The surface covered by the nanobody on the ribosomal silencing factor RsfS comprised several strands and their neighboring helices and loops, with aromatic, aliphatic and charged side chains. All structures were computed models, and the binding outcomes were predicted from them rather than measured.

Target sequence: MRDLAVAALEDAKGQDIQVIDLADRSSFADYMIIVSGTSTRQVKAMSDRLIDNVRAHGIRPLGVEGAREAEWILVDLADVVVHLMLPQTRAFYNLEKLWAAPPASRSLRA

Starting nanobody sequence: QVQLVESGGGLVQVGGSLRLSCVVSGSEFGNEIVGWYRQAPGKRREMVADIPDEDKPLYAGSVKGRFTISRDNAKKTSYLQMNNVKPEDTGVYYCRLVGILIYWGQGTQVTVSS

Residues are numbered sequentially along each chain, not by an antibody scheme. All substitutions were in the binder, and target residues are identified as such.

The first variant, L58E/L101M, altered leucines in CDR2 and CDR3. Their original contacts were unknown because the starting design could not be placed reliably on the target. Predicted binding was weaker than for the start, which remained the current lead. The variant also lacked a reliable pose, leaving the loss unexplained.

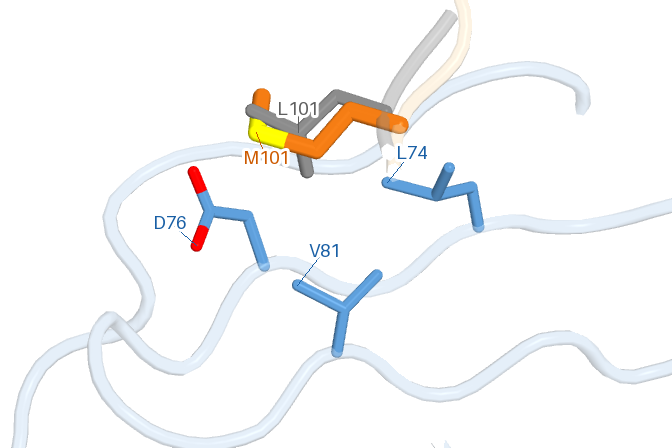
Binder substitution L101M is shown with the old side chain in gray, the new one in orange and target L74, D76 and V81 in blue. The close-ups each come from a single predicted structure, whose polar contacts are dashed; the text counts only contacts that most of the models share.

P52V/L101I put branched hydrophobic residues at two positions without established contacts. It ranked about level with the start and was not kept. This complex could be modeled, however, with binder V52 against target F92 and Y93 and binder I101 against target F28, L74 and V81. Both patches plausibly suited nonpolar side chains, although no advantage followed.

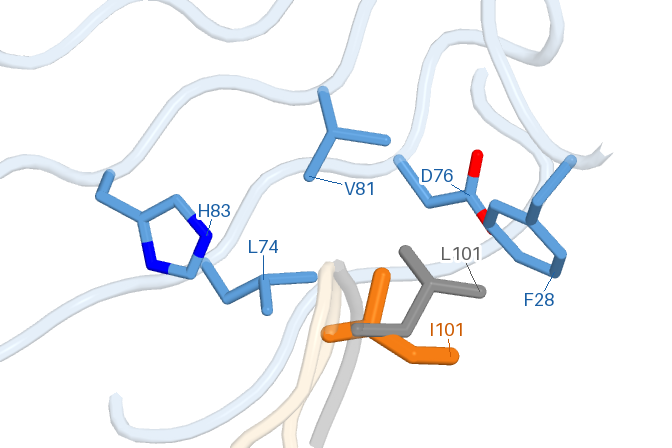
L101I is shown with target F28, L74, D76, V81 and H83.

I100T/I102L replaced two CDR3 isoleucines whose partners in the start were unknown. The variant scored below the start and had no dependable pose. Threonine made position 100 more polar, but its effect could not be separated from the change of shape at 102.

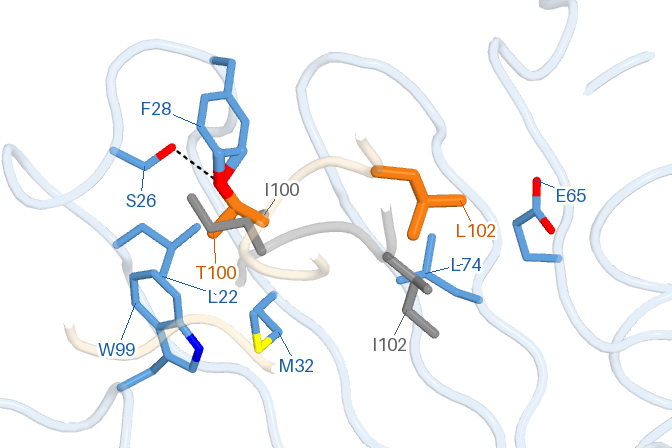
I100T and I102L appear with target L22, S26, F28, M32, E65, L74 and W99.

N31H/P52A/I102V changed one residue in each CDR, again without known starting contacts. Predicted affinity was lower. The binder's placement stayed uncertain, so no structural cause could be assigned.

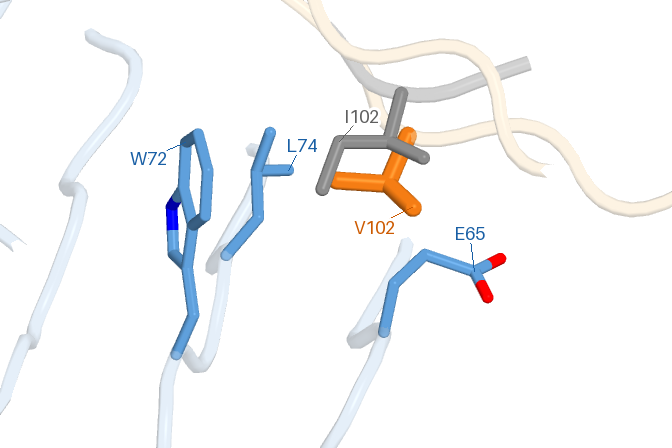
I102V is shown with target E65, W72 and L74.

L58K/I100V added a positive charge to CDR2 and shortened a CDR3 side chain of the unplaced start. Predicted binding was essentially unchanged, and the start was retained. Binder K58 lay against target F92, while binder V100 contacted target L22, V81 and W99 and formed a backbone hydrogen bond to target H83. Valine appeared compatible with this hydrophobic site.

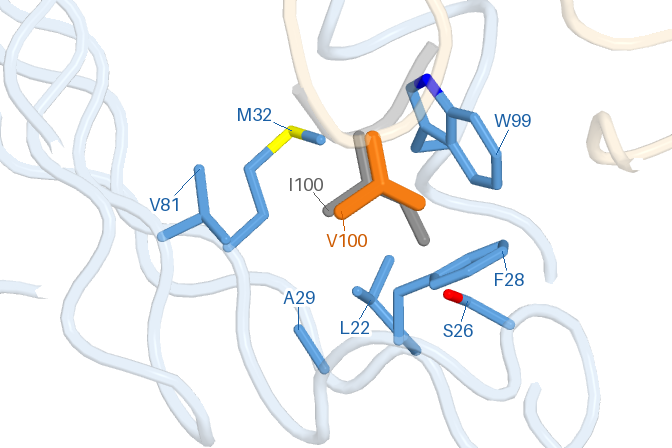
I100V appears with target L22, S26, F28, A29, M32, V81 and W99.

R96L/I100D removed a positive charge from CDR3 and introduced a negative one, at positions whose starting contacts were undefined. It ranked lower than the start and yielded no trustworthy pose. Aspartate would probably be costly to bury where valine had sat, although loss of the arginine may also have mattered.

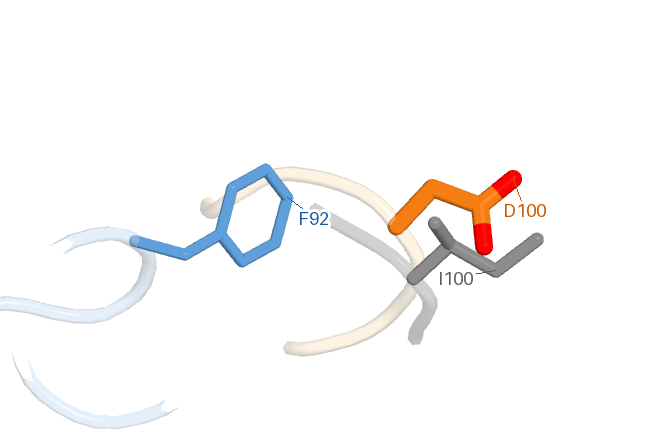
I100D is shown with target F92, with the old binder superimposed on the new pose.

G30E/K56R/L101R placed a charged residue in each CDR, with no original contacts available for comparison. It was predicted to bind better than the start and became the current lead. Binder R101 formed a salt bridge with target D76, rested against target F28 and hydrogen-bonded to the backbone of target F28 and A78. Binder R56 bonded to the backbone of target F92, whereas binder E30 had no consistent partner. The arginines may have anchored two loops through their multiple hydrogen-bond donors, but no substitution was isolated.

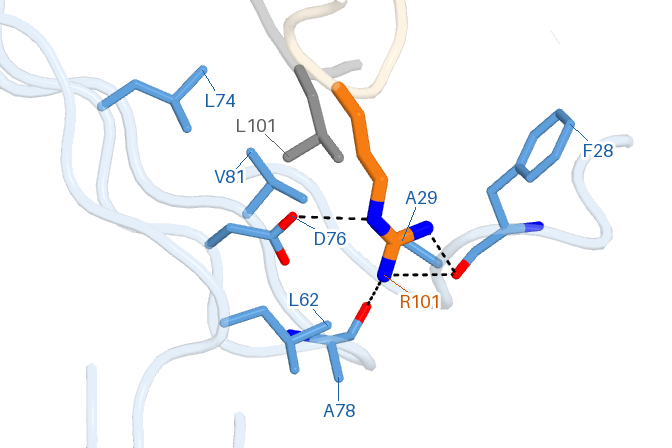
L101R appears with target F28, A29, L62, L74, D76, A78 and V81.

P52S/G99L replaced a proline that lay against target F92 and Y93 and a glycine that grazed target M32 and W99. The variant scored about the same as the current lead and was set aside. Binder S52 retained only target F92, while binder L99 contacted target F28 and W99, with a backbone hydrogen bond to the latter. Binder E54 gained a salt bridge to target K97, but binder R56 lost its hydrogen bond. Gains and losses may have canceled.

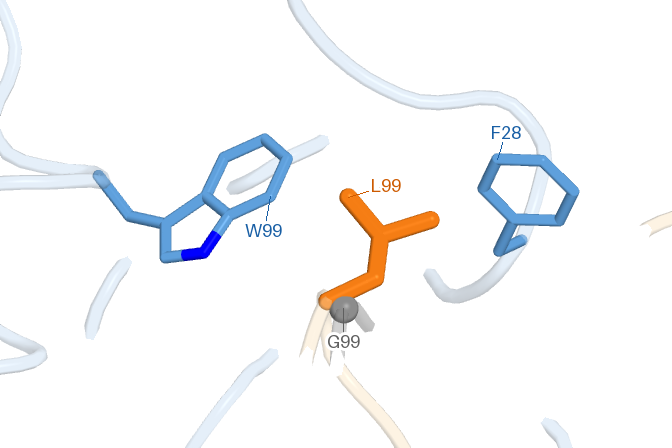
G99L is shown with target F28 and W99.

Y103W enlarged a CDR3 aromatic residue that had no persistent target contact. Predicted affinity was similar, and the current lead stood. Despite small contact changes elsewhere, the tryptophan also found no steady partner, which probably accounted for its neutrality.

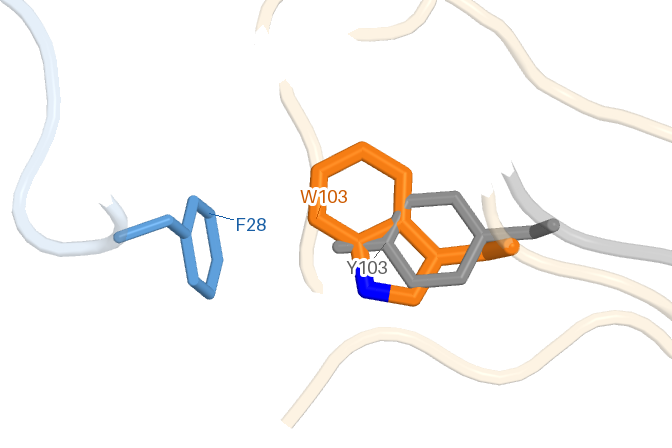
Y103W appears with target F28.

R101W replaced the arginine that paired with target D76 and bonded to the backbone of target F28 and A78. Predicted binding was stronger, making this variant the current lead. Binder W101 spread across target F28, G63, V64, E65, L74, V75, D76 and V81, and binder I100 gained contact with target V81 and a backbone hydrogen bond to target H83. Broad packing by the indole ring apparently outweighed the lost polar interactions.

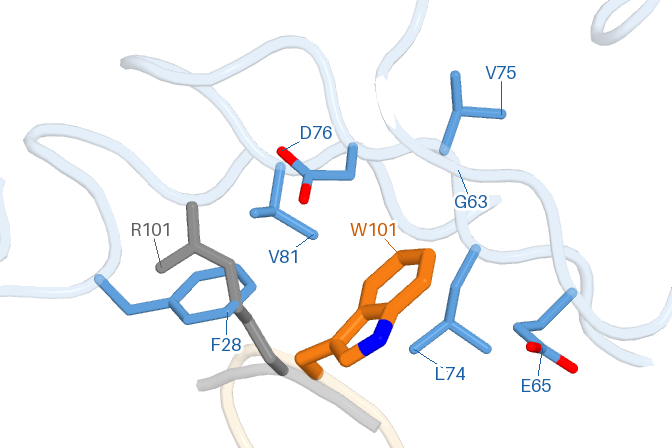
R101W is shown with target F28, G63, E65, L74, V75, D76 and V81.

R96W/V98W introduced two more tryptophans into CDR3. The arginine had only brushed target W72 and Y93, and the valine had rested on target W72. This variant ranked far lower than the current lead. Binder W96 had no stable contact, yet binder W98 reached target W72, L74, H83, M85, Y93 and L95 and hydrogen-bonded to the histidine. These added contacts did not explain the loss. The bulky rings may have distorted the loop, as binder I100 shifted from target F28 toward target S26.

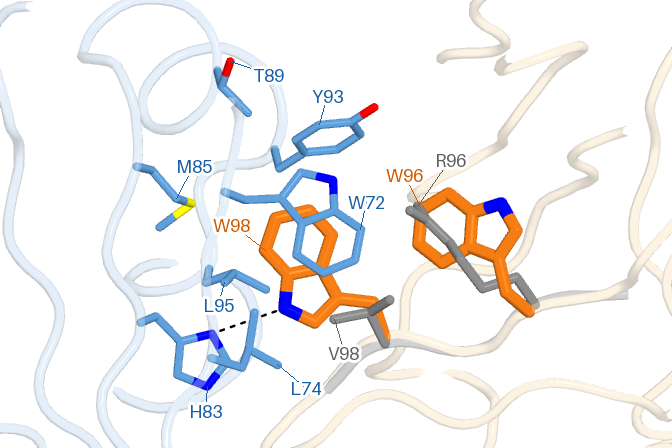
V98W and R96W appear with target W72, L74, H83, M85, T89, Y93 and L95.

P52L/L58K/Y103W altered the proline on target F92 and Y93, a leucine on target F92 and a tyrosine now skimming target F28. The combination was predicted to bind worse. Binder K58 still met target F92 and binder W103 settled against target F28, but binder L52 made only glancing contact with the aromatic pair. Looser packing at 52 was a plausible cause, though it was not tested alone.

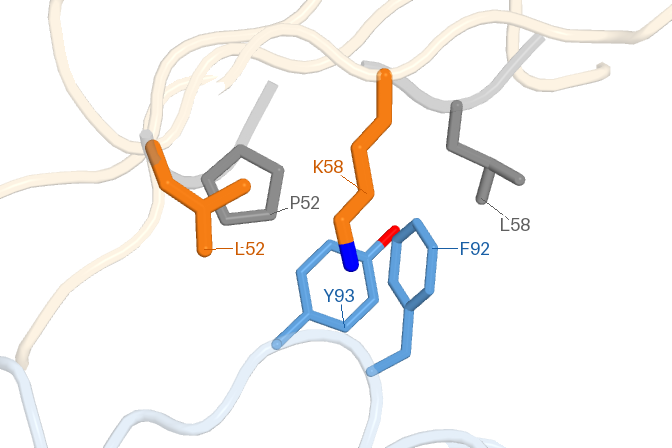
P52L and L58K are shown with target F92 and Y93.

E30D/N31D placed adjacent aspartates in CDR1. The glutamate had no steady partner, whereas the asparagine contacted target W99 and made a backbone hydrogen bond to it. Predicted affinity was far lower, and the binder could no longer be positioned reliably. Added negative charge beside the target tryptophan may have been unfavorable, although shortening residue 30 could have contributed.

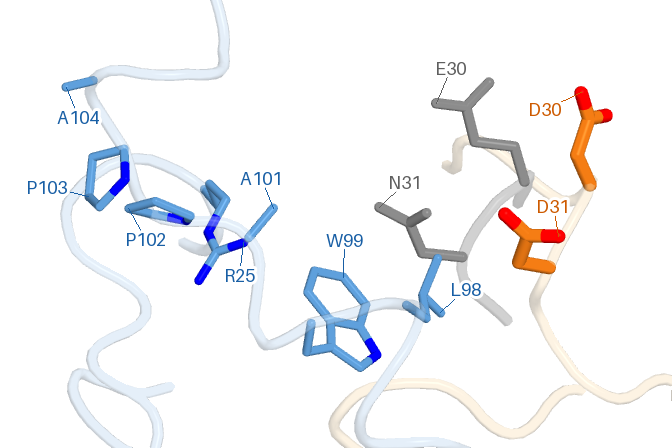
N31D and E30D appear with target R25, L98, W99, A101, P102, P103 and A104.

P57V/L58K changed a CDR2 proline without lasting target contact and the leucine on target F92. It scored above the current lead and replaced it. Binder V57 lightly touched target F92, and binder K58 preserved the packing there, presumably through its aliphatic stem. The contacts explained little of the gain. Because earlier combinations containing L58K had not improved, the backbone freedom from removing proline may have helped.

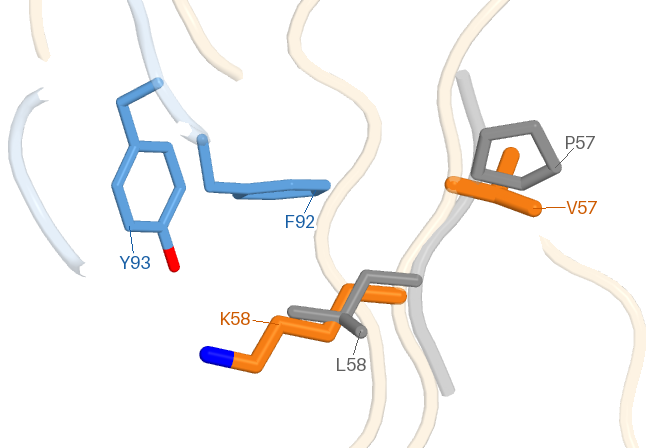
L58K and P57V are shown with target F92 and Y93.

W101R/I102S exchanged the broadly packed tryptophan and an isoleucine that lay against target E65 and L74. The variant ranked higher and became the current lead. Binder R101 recovered its salt bridge to target D76 and its bonds to the backbone of target F28 and A78. Target E65 accepted a hydrogen bond from binder S102 and gained a salt bridge with binder R96. Since arginine had ranked below tryptophan when 102 was isoleucine, the small polar serine may have allowed a more favorable network around these acidic residues.

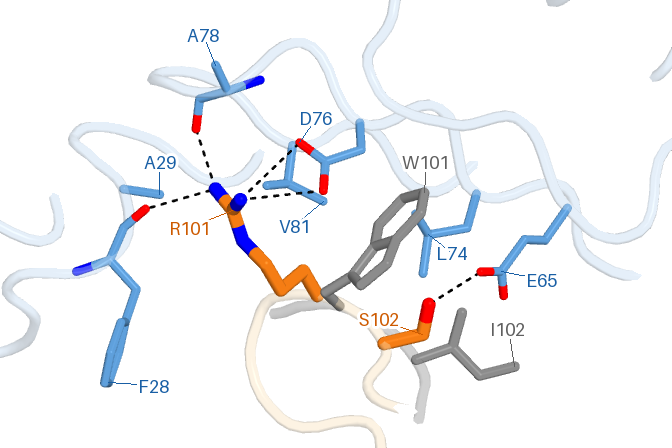
W101R and I102S appear with target F28, A29, E65, L74, D76, A78 and V81.

D53N/I100L neutralized a CDR2 aspartate lacking steady contacts and reshaped the isoleucine seated on target L22, V81 and W99. Predicted binding was weaker. Binder N53 remained unengaged, while binder L100 kept those contacts and the backbone bond to target H83 and added target F28, A29 and M32. The longer contact list did not account for the result, though leucine's different branching may have fitted less well.

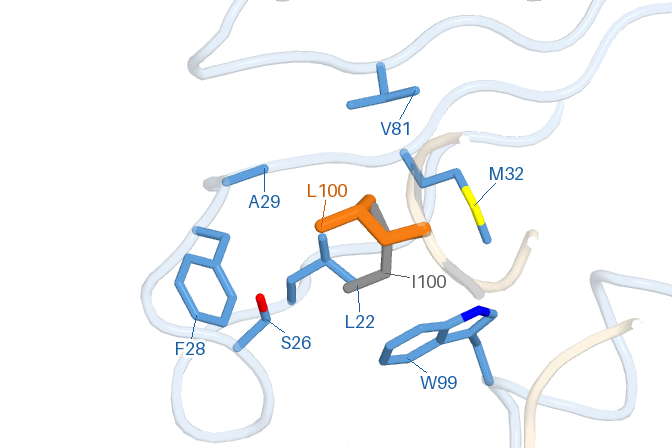
I100L is shown with target L22, S26, F28, A29, M32, V81 and W99.

The best design overall carried G30E/K56R/P57V/L58K/L101R/I102S. It ranked far higher than the start, and its interface was predicted with moderate confidence.

Final sequence: QVQLVESGGGLVQVGGSLRLSCVVSGSEFENEIVGWYRQAPGKRREMVADIPDEDRVKYAGSVKGRFTISRDNAKKTSYLQMNNVKPEDTGVYYCRLVGIRSYWGQGTQVTVSS

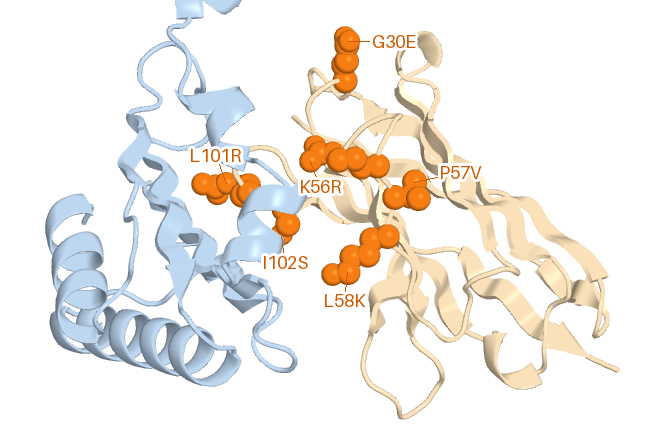
The final complex is shown with the target in pale blue, the binder in pale orange and side chains that differ from the start as orange spheres.

Taken together, the predictions favored a CDR3 with a compact hydrophobic center and polar flanks. Binder V98 covered target W72, and binder I100 occupied the site formed by target L22, V81 and W99. Binder R101 paired with target D76, while binder R96, S102 and framework W104 engaged target E65. Tryptophan was preferred to arginine at 101 beside isoleucine, but the arginine-serine pair ranked higher still. In CDR2, the models favored binder P52, R56 and K58 around target F92, with binder D50 hydrogen-bonded to target Y93 and the lysine paired with target E71.

The predictions disfavored variants with tryptophans at binder positions 96 and 98, aspartates at 30 and 31, leucine at 52, or threonine, aspartate or leucine at 100, although all were tested in combinations. They appeared to reward matched shape and charge more than additional contacts alone.